Student: The target is a putative Se/S carrier protein-like domain-containing protein from Eubacteriales, and the sequence may be only one domain of it. The binder is a nanobody, numbered straight along its chain rather than by an antibody scheme.

Target sequence: MKNYYILFANYTEGLLLHDLLKANGHKARISPTPRTIQGSVPCGMSLLVKEEDIEGVKACIEENKAVYHDIVETECLIKSDRNKFC

Starting nanobody: QVQLVESGGGLVQAGGSLRLSCAASGSISDIVATGWYRQAPGKERELVAAIIFGEYIYYADSVKGRFTISRDNAKNTVYLQMNSLKPEDTAVYYCNFILDDDEDEGELNEAYWGKGTPVTVSS

The two are predicted to dock like this:
Amino acid sequence: MKNYYILFANYTEGLLLHDLLKANGHKARISPTPRTIQGSVPCGMSLLVKEEDIEGVKACIEENKAVYHDIVETECLIKSDRNKFC
Amino acid sequence: QVQLVESGGGLVQAGGSLRLSCAASGSISDIVATGWYRQAPGKERELVAAIIFGEYIYYADSVKGRFTISRDNAKNTVYLQMNSLKPEDTAVYYCNFILDDDEDEGELNEAYWGKGTPVTVSS
């Protein structure tokens, strides 16, 4: 089971994309970027998107030419209250 | 549900100061982000300042060094101290709270907006 983190160069890009996705009915959650995937990106804010939602989110980004830095796939074993941010 | 009440706007001369307040009431869960946007007549709404994850602070380049965002967690209130005001700062200012809605499904953040408080800076 996979989750996706959308990374940004700055907070403005992240907040604008979140607003766009919410307005279009797509599920994305503001989340801290895990240090293991942040690399050299200065902004520690990301959008967490589930595997079932990522294709719709990508299409919305492309249609609206929204700005982001990267989309990173991560492994998630199970979903629970303790793992809701995985 | 959450209600936001903004205050502190008004008319001020260039070089002056104003302090905006936005108090959140109701069922306040974990606050993921809170901040201020502004919209001048005939312009798009822009992000002015934000506090993200209670720690990271953002300012638009046009306000850096003049505006300070702060938060009182006990009162669920966010402030914007605006110093050295310019006519270009004239806009309606909106506060925003994004809450982490901790439901079983791990769903979306909930976004709440104030009604807006007008700020006019005369020369």

How does the starting design sit on the target?

Tutor: In the model, CDR2 and CDR3 do most of the work. In CDR2, I52, Y56 and Y58 lie against Y11 on a target helix, while F53 covers the target strand residues I30, S31, P32 and M45. In CDR3, D100 pairs with the target's R29, D102 with its K84, and N109 bonds to its H18. From the framework, R45 forms a salt bridge with the target's D19. All of these structures and outcomes are computed; none has been measured in an experiment.

Student: Start with F53T, in CDR2. What does that substitution do?

Tutor: Predicted affinity decreases, so the parent stays as it is. F53 lies over the target's I30, S31, P32 and M45, whereas the model finds no dependable placement for T53. A likely reason is that threonine is too small and too polar to replace a phenyl ring on this largely nonpolar patch.

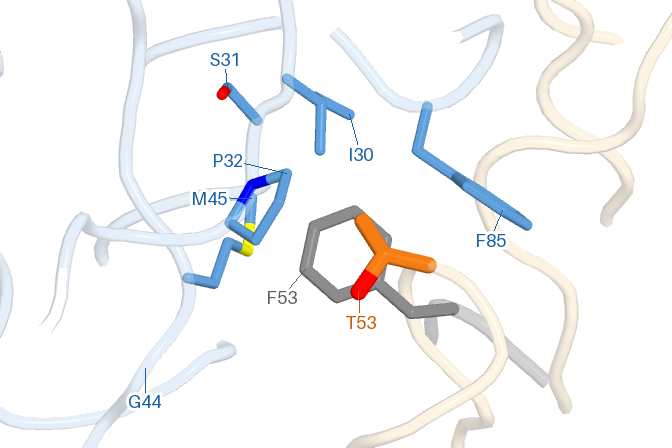
F53T, with the old side chain in gray, the new one in orange and target residues, including I30, P32 and M45, in blue. Dashes in these pictures mark polar contacts in a single prediction; the text follows the consensus of the predictions, so the two can differ.

Student: Next is Y58H+E107F, one substitution in CDR2 and one in CDR3.

Tutor: This variant has higher predicted affinity and becomes the parent. H58 keeps what Y58 had, contact with the target's Y11 and a hydrogen bond to its T12. The larger change is at 107: E107 only grazes the target's R29, while F107 lies against R29, L48, K50 and F85 and adds a backbone hydrogen bond to R29. The nonpolar ring probably suits the surface around L48 and F85 better than a charged glutamate, but the two substitutions arrive together, so the gain can't be assigned to either.

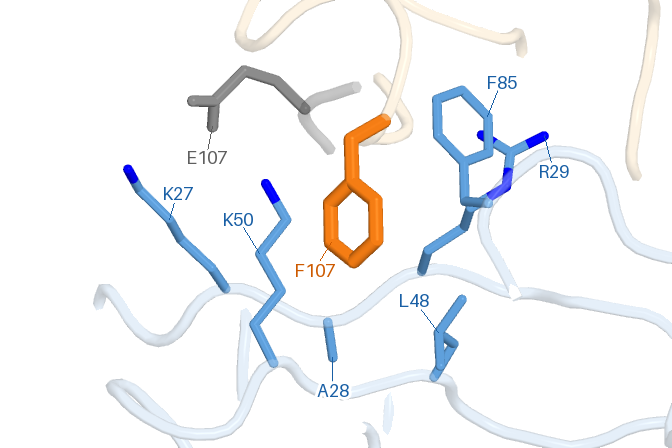
E107F, shown with target residues R29, L48, K50 and F85.

Student: Now the neighbouring CDR3 position: G106A.

Tutor: Predicted affinity increases, and A106 is carried forward. Its own contacts don't show why. G106 makes a backbone hydrogen bond to the target's R29, and A106 loses it, coming only marginally near K27. The gains are elsewhere in the binder: I98 reaches the target's H18, E105 forms a backbone hydrogen bond to K50, and F107 touches N3, though it leaves F85. Alanine is less flexible than glycine, so it may steady the loop, but that is only an inference.

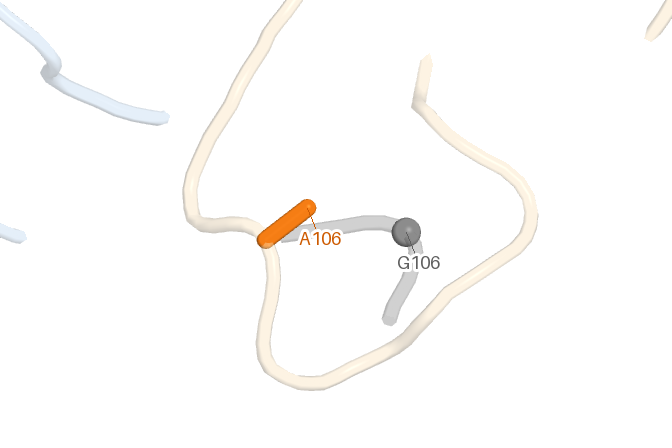
G106A, with the old binder laid onto the new pose; no target residue is close enough to be drawn.

Student: What about E105D+F107Y, two CDR3 substitutions together?

Tutor: Predicted affinity is lower, and the parent is kept. D105 loses the backbone hydrogen bond that E105 makes to the target's K50. Y107 gives up packing on the target's N3 and L48, though its side chain gains hydrogen bonds to the backbone of K27, L48 and K50 and to the side chain of D53. Tyrosine's polar hydroxyl may fit this partly nonpolar site less well, but this variant can't say which substitution does the harm.

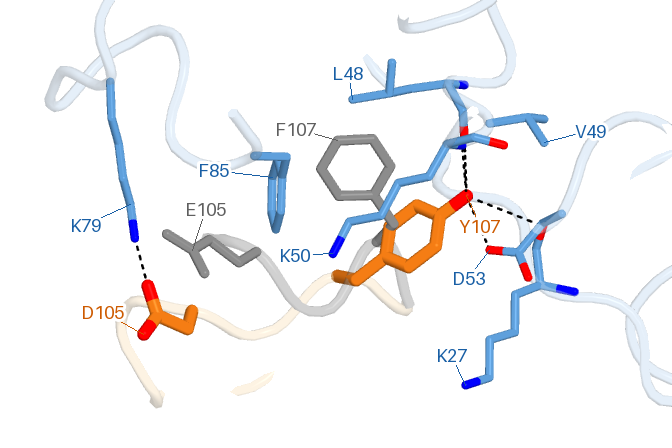
E105D+F107Y, shown with target residues including L48, V49, K50 and D53.

Student: Then L108W, further along CDR3.

Tutor: Predicted affinity is essentially unchanged, so the parent stays. L108 packs on the target's K27. W108 swaps that for marginal contact with K22, A28 and R29. The extra bulk seems to find no good surface here, which would fit the lack of any gain.

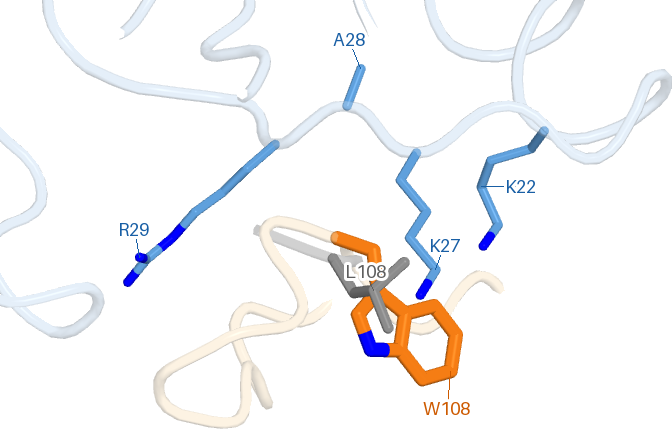
L108W, shown with target residues K22, K27, A28 and R29.

Student: Back in CDR2, how does F53P fare?

Tutor: Predicted affinity falls sharply, and the substitution is dropped. F53 covers the target's I30, S31, P32 and M45; with P53, the model reaches no placement it can trust. Proline is nonpolar, but it is small and rigid, so it probably can't cover the patch as phenylalanine does.

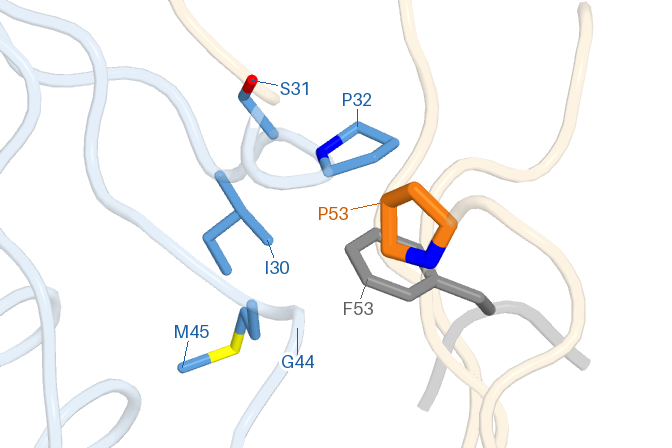
F53P, shown with target residues I30, S31, P32, G44 and M45.

Student: And L108D, at the CDR3 position where tryptophan was tried?

Tutor: Predicted affinity increases, and D108 joins the parent. It still packs on the target's K27 and adds a salt bridge with K22. Some contacts disappear elsewhere: F107 with the target's V49, N109 with I30, and A111 with K22. An acid beside two lysines is a natural charge match, which may outweigh those losses.

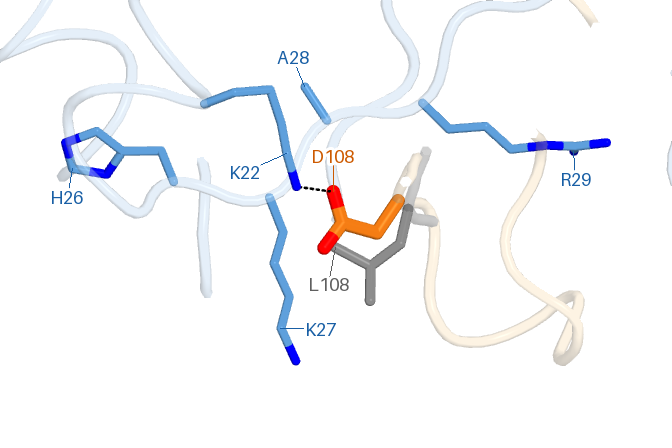
L108D, shown with target residues including K22 and K27.

Student: What does E103D do, earlier in CDR3?

Tutor: Predicted affinity is higher, so D103 is carried forward. The contacts offer no explanation: neither E103 nor D103 holds a steady contact with the target, and the charge is the same. The reason stays open.

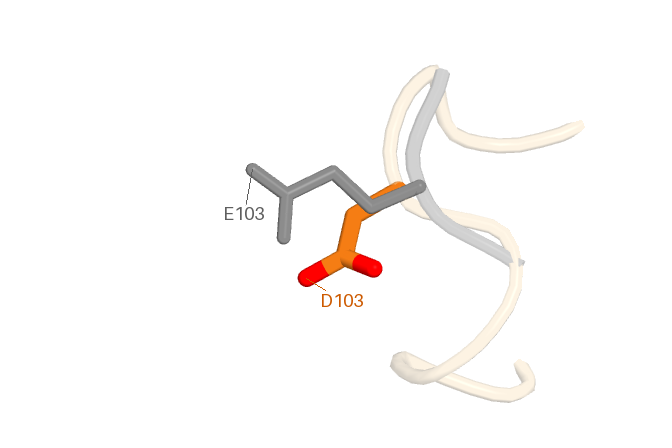
E103D, where no target residue is close enough to be drawn.

Student: Now Y56I, in CDR2.

Tutor: There is no real change in predicted affinity, and the parent keeps Y56. That residue packs on the target's Y11, K84 and F85, while I56 keeps only Y11. The binder's F53 also loses K84, and F107 loses L77. Contact with Y11, which a nonpolar isoleucine can still make, may be the part that matters most here.

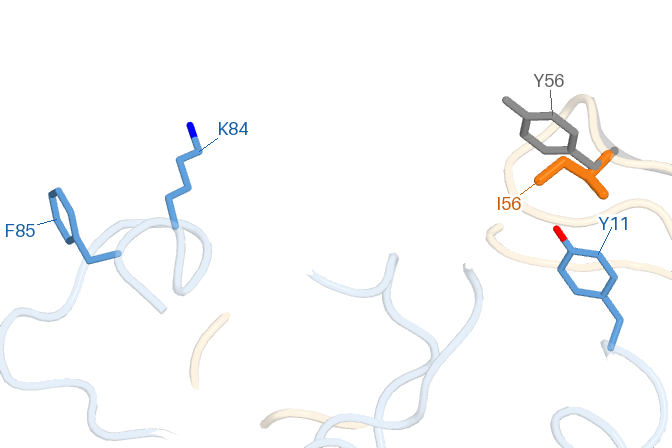
Y56I, shown with target residues Y11, K84 and F85.

Student: A50K puts a long charged side chain at the edge of CDR2. What happens?

Tutor: Predicted affinity drops by a large margin, and A50 stays. Alanine only skims the target's L15, whereas K50 packs on it. The surroundings pay for this: the binder's R45 loses its salt bridge with the target's D19, L47 loses T12 and F53 loses M45. Y37 of the binder does pick up D19, with a hydrogen bond and packing. Lysine is probably too large for this spot, pushing its neighbours out of place.

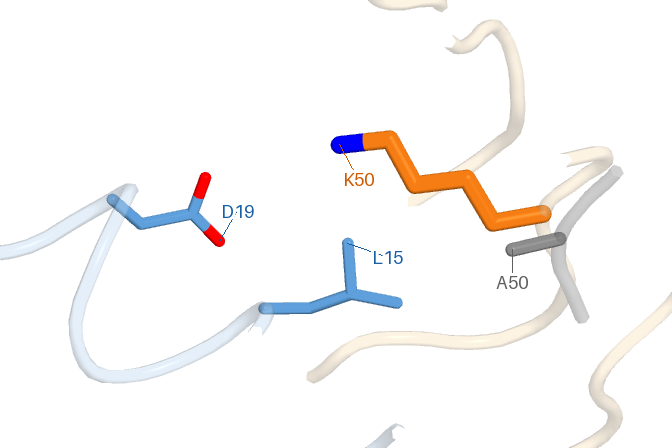
A50K, shown with target residues L15 and D19.

Student: Consider F53Y+F107Y, which adds a hydroxyl in CDR2 and another in CDR3.

Tutor: This variant has far lower predicted affinity and is set aside. Y53 keeps P32 and hydrogen-bonds to the backbone of the target's S31, but loses its packing on I30, S31, M45 and K84. Y107 loses the target's N3 and L77 and the backbone bond to R29, while gaining K27 and hydrogen bonds to D53 and the backbone of K50. Both hydroxyls may sit poorly on surfaces that favour nonpolar rings, though the pair alone doesn't show how the loss divides.

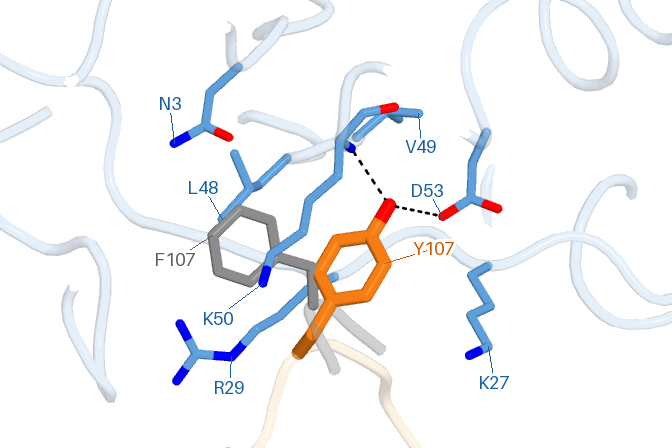
F107Y from the F53Y+F107Y variant, shown with target residues including N3, L48, K50 and D53.

Student: What if position 53 takes a flexible nonpolar chain, F53M?

Tutor: Predicted affinity decreases, and F53 remains. M53 still packs on the target's I30, P32 and M45 but loses S31 and K84. The binder's Y56 also loses K84 and F85, and F107 loses L77. Methionine is nonpolar but lacks a flat ring, which may be why it covers less.

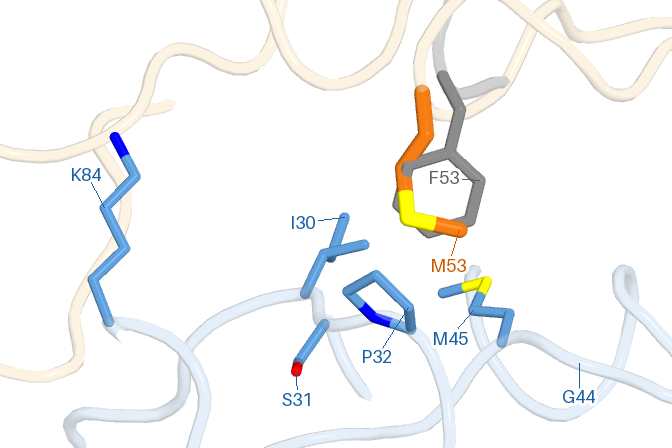
F53M, shown with target residues including I30, P32, M45 and K84.

Student: And the branched alternative, F53L?

Tutor: Predicted affinity is lower here too, so the parent is unchanged. L53 holds the target's I30, S31, P32 and M45, losing only K84. Around it, the binder's I52 gains M45 and Y56 gains G44, but Y56 loses K84 and F85, and F107 loses L77. Leucine is smaller than phenylalanine and has no ring, a plausible reason for the weaker prediction.

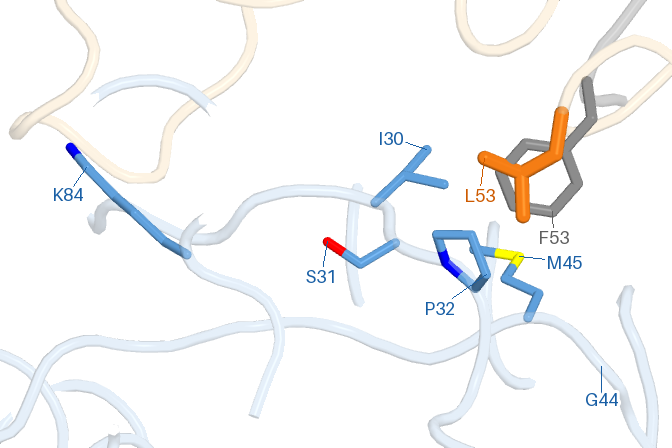
F53L, shown with target residues including I30, S31, P32, M45 and K84.

Student: F107Y has only appeared in pairs. What does it do alone?

Tutor: On its own, it lowers predicted affinity, and F107 stays. Y107 gives up the target's N3, L48 and L77, yet keeps V49, K50 and a backbone bond to R29. It also gains packing on K27, A28, R29 and F85, and hydrogen bonds to D53 and to the backbone of K27 and K50. So more polar contacts don't mean a better prediction; the hydroxyl probably costs the ring some of its nonpolar fit.

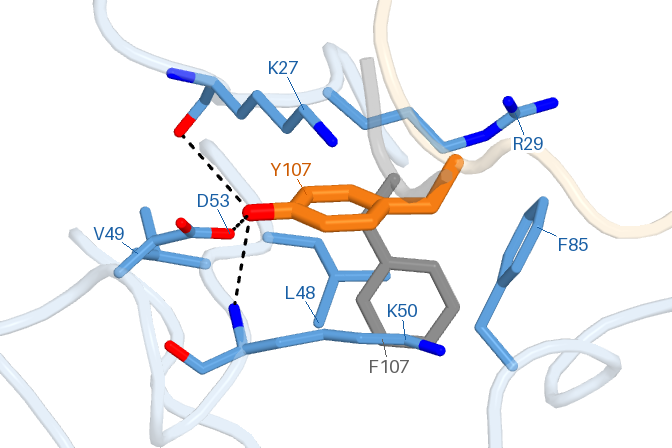
F107Y alone, shown with target residues including K27, L48, V49, K50 and D53.

Student: How about a larger ring in CDR2, Y56W?

Tutor: Predicted affinity decreases, and Y56 is retained. W56 keeps the target's Y11 and trades K84 and F85 for G44 and M45. Meanwhile the binder's F53 loses M45 and K84, and W113 loses D19, although I52 gains M45. The bulk of tryptophan may crowd F53 away from M45.

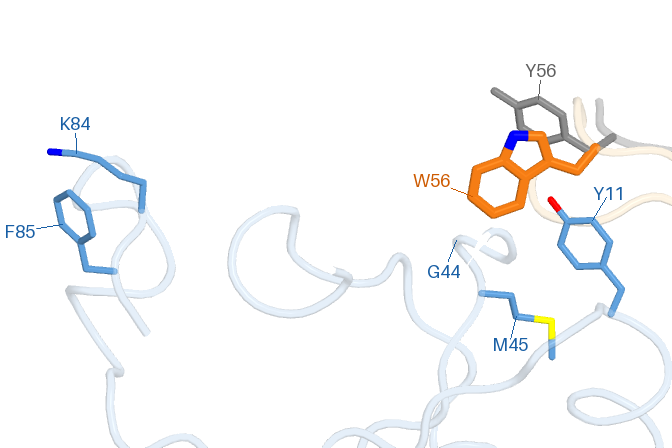
Y56W, shown with target residues Y11, G44, M45, K84 and F85.

Student: Then a small trim in CDR2, I52V.

Tutor: Predicted affinity stays about level, so I52 is kept. I52 packs on the target's Y11 and L15; V52 holds Y11 and loses L15. Valine is nonpolar too and only slightly smaller, which fits so mild an effect.

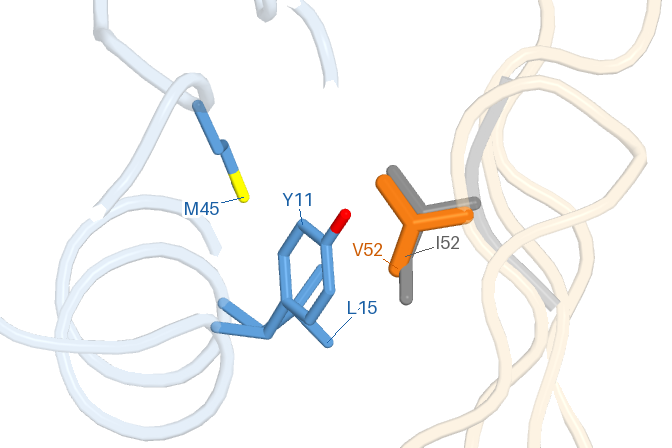
I52V, shown with target residues Y11, L15 and M45.

Student: And F53Y by itself?

Tutor: Predicted affinity is lower, and the parent keeps F53. Y53 packs only on the target's P32 and hydrogen-bonds to the backbone of S31, losing its packing on I30, S31, M45 and K84. The binder's H58 gains T12, while Y56 loses K84. The ring is still there, so the added polar hydroxyl is the likely problem.

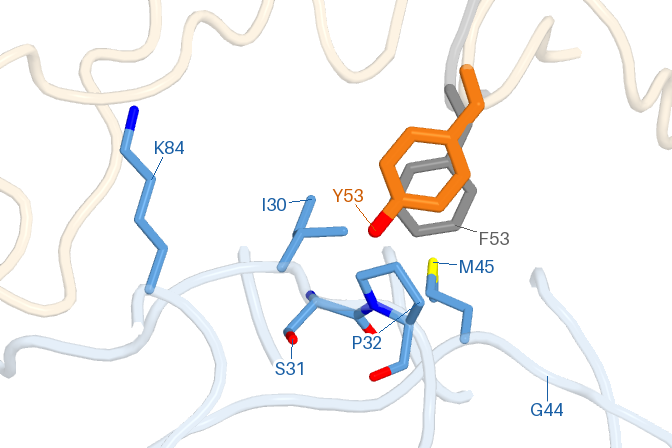
F53Y, shown with target residues including I30, S31, P32, M45 and K84.

Student: Where does that leave the best design?

Tutor: It is the parent carrying Y58H, E107F, G106A, L108D and E103D, with predicted affinity far higher than the starting design's.

Final nanobody: QVQLVESGGGLVQAGGSLRLSCAASGSISDIVATGWYRQAPGKERELVAAIIFGEYIHYADSVKGRFTISRDNAKNTVYLQMNSLKPEDTAVYYCNFILDDDDDEAFDNEAYWGKGTPVTVSS

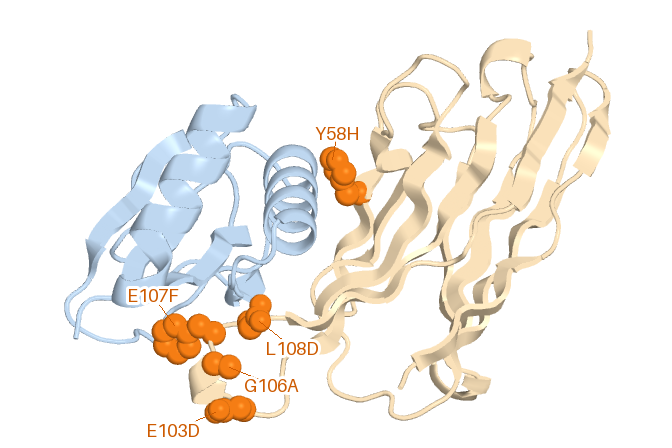
The whole final complex, with the target in pale blue, the binder in pale orange and the side chains that differ from the start as orange spheres.

Student: So what does this target want from a binder?

Tutor: The predictions favor phenylalanine at 53, over the target's I30, S31, P32, M45 and K84. Threonine, proline, methionine, leucine and tyrosine all do worse, so the side chain should be large, aromatic and free of a hydroxyl. Phenylalanine is also favored over tyrosine at 107, beside the target's L48, V49 and L77. Its advantage over the original glutamate is less certain, because E107F arrives with Y58H.

At 108, an acid facing the target's K22 and K27 is favored over leucine, while tryptophan brings nothing. Near the target's Y11, position 52 accepts isoleucine or valine, and 56 accepts tyrosine or isoleucine but not the bulk of tryptophan. Position 50 should stay small: lysine there coincides with the loss of the salt bridge between the binder's R45 and the target's D19.

Alanine at 106 and aspartate at 103 are favored too, but their direct contacts don't explain why. E105D is tested only alongside F107Y, so its own effect is unknown. Above all, avoid putting polar groups on the nonpolar patches merely to gain hydrogen bonds, and check whether a new side chain disturbs its neighbours.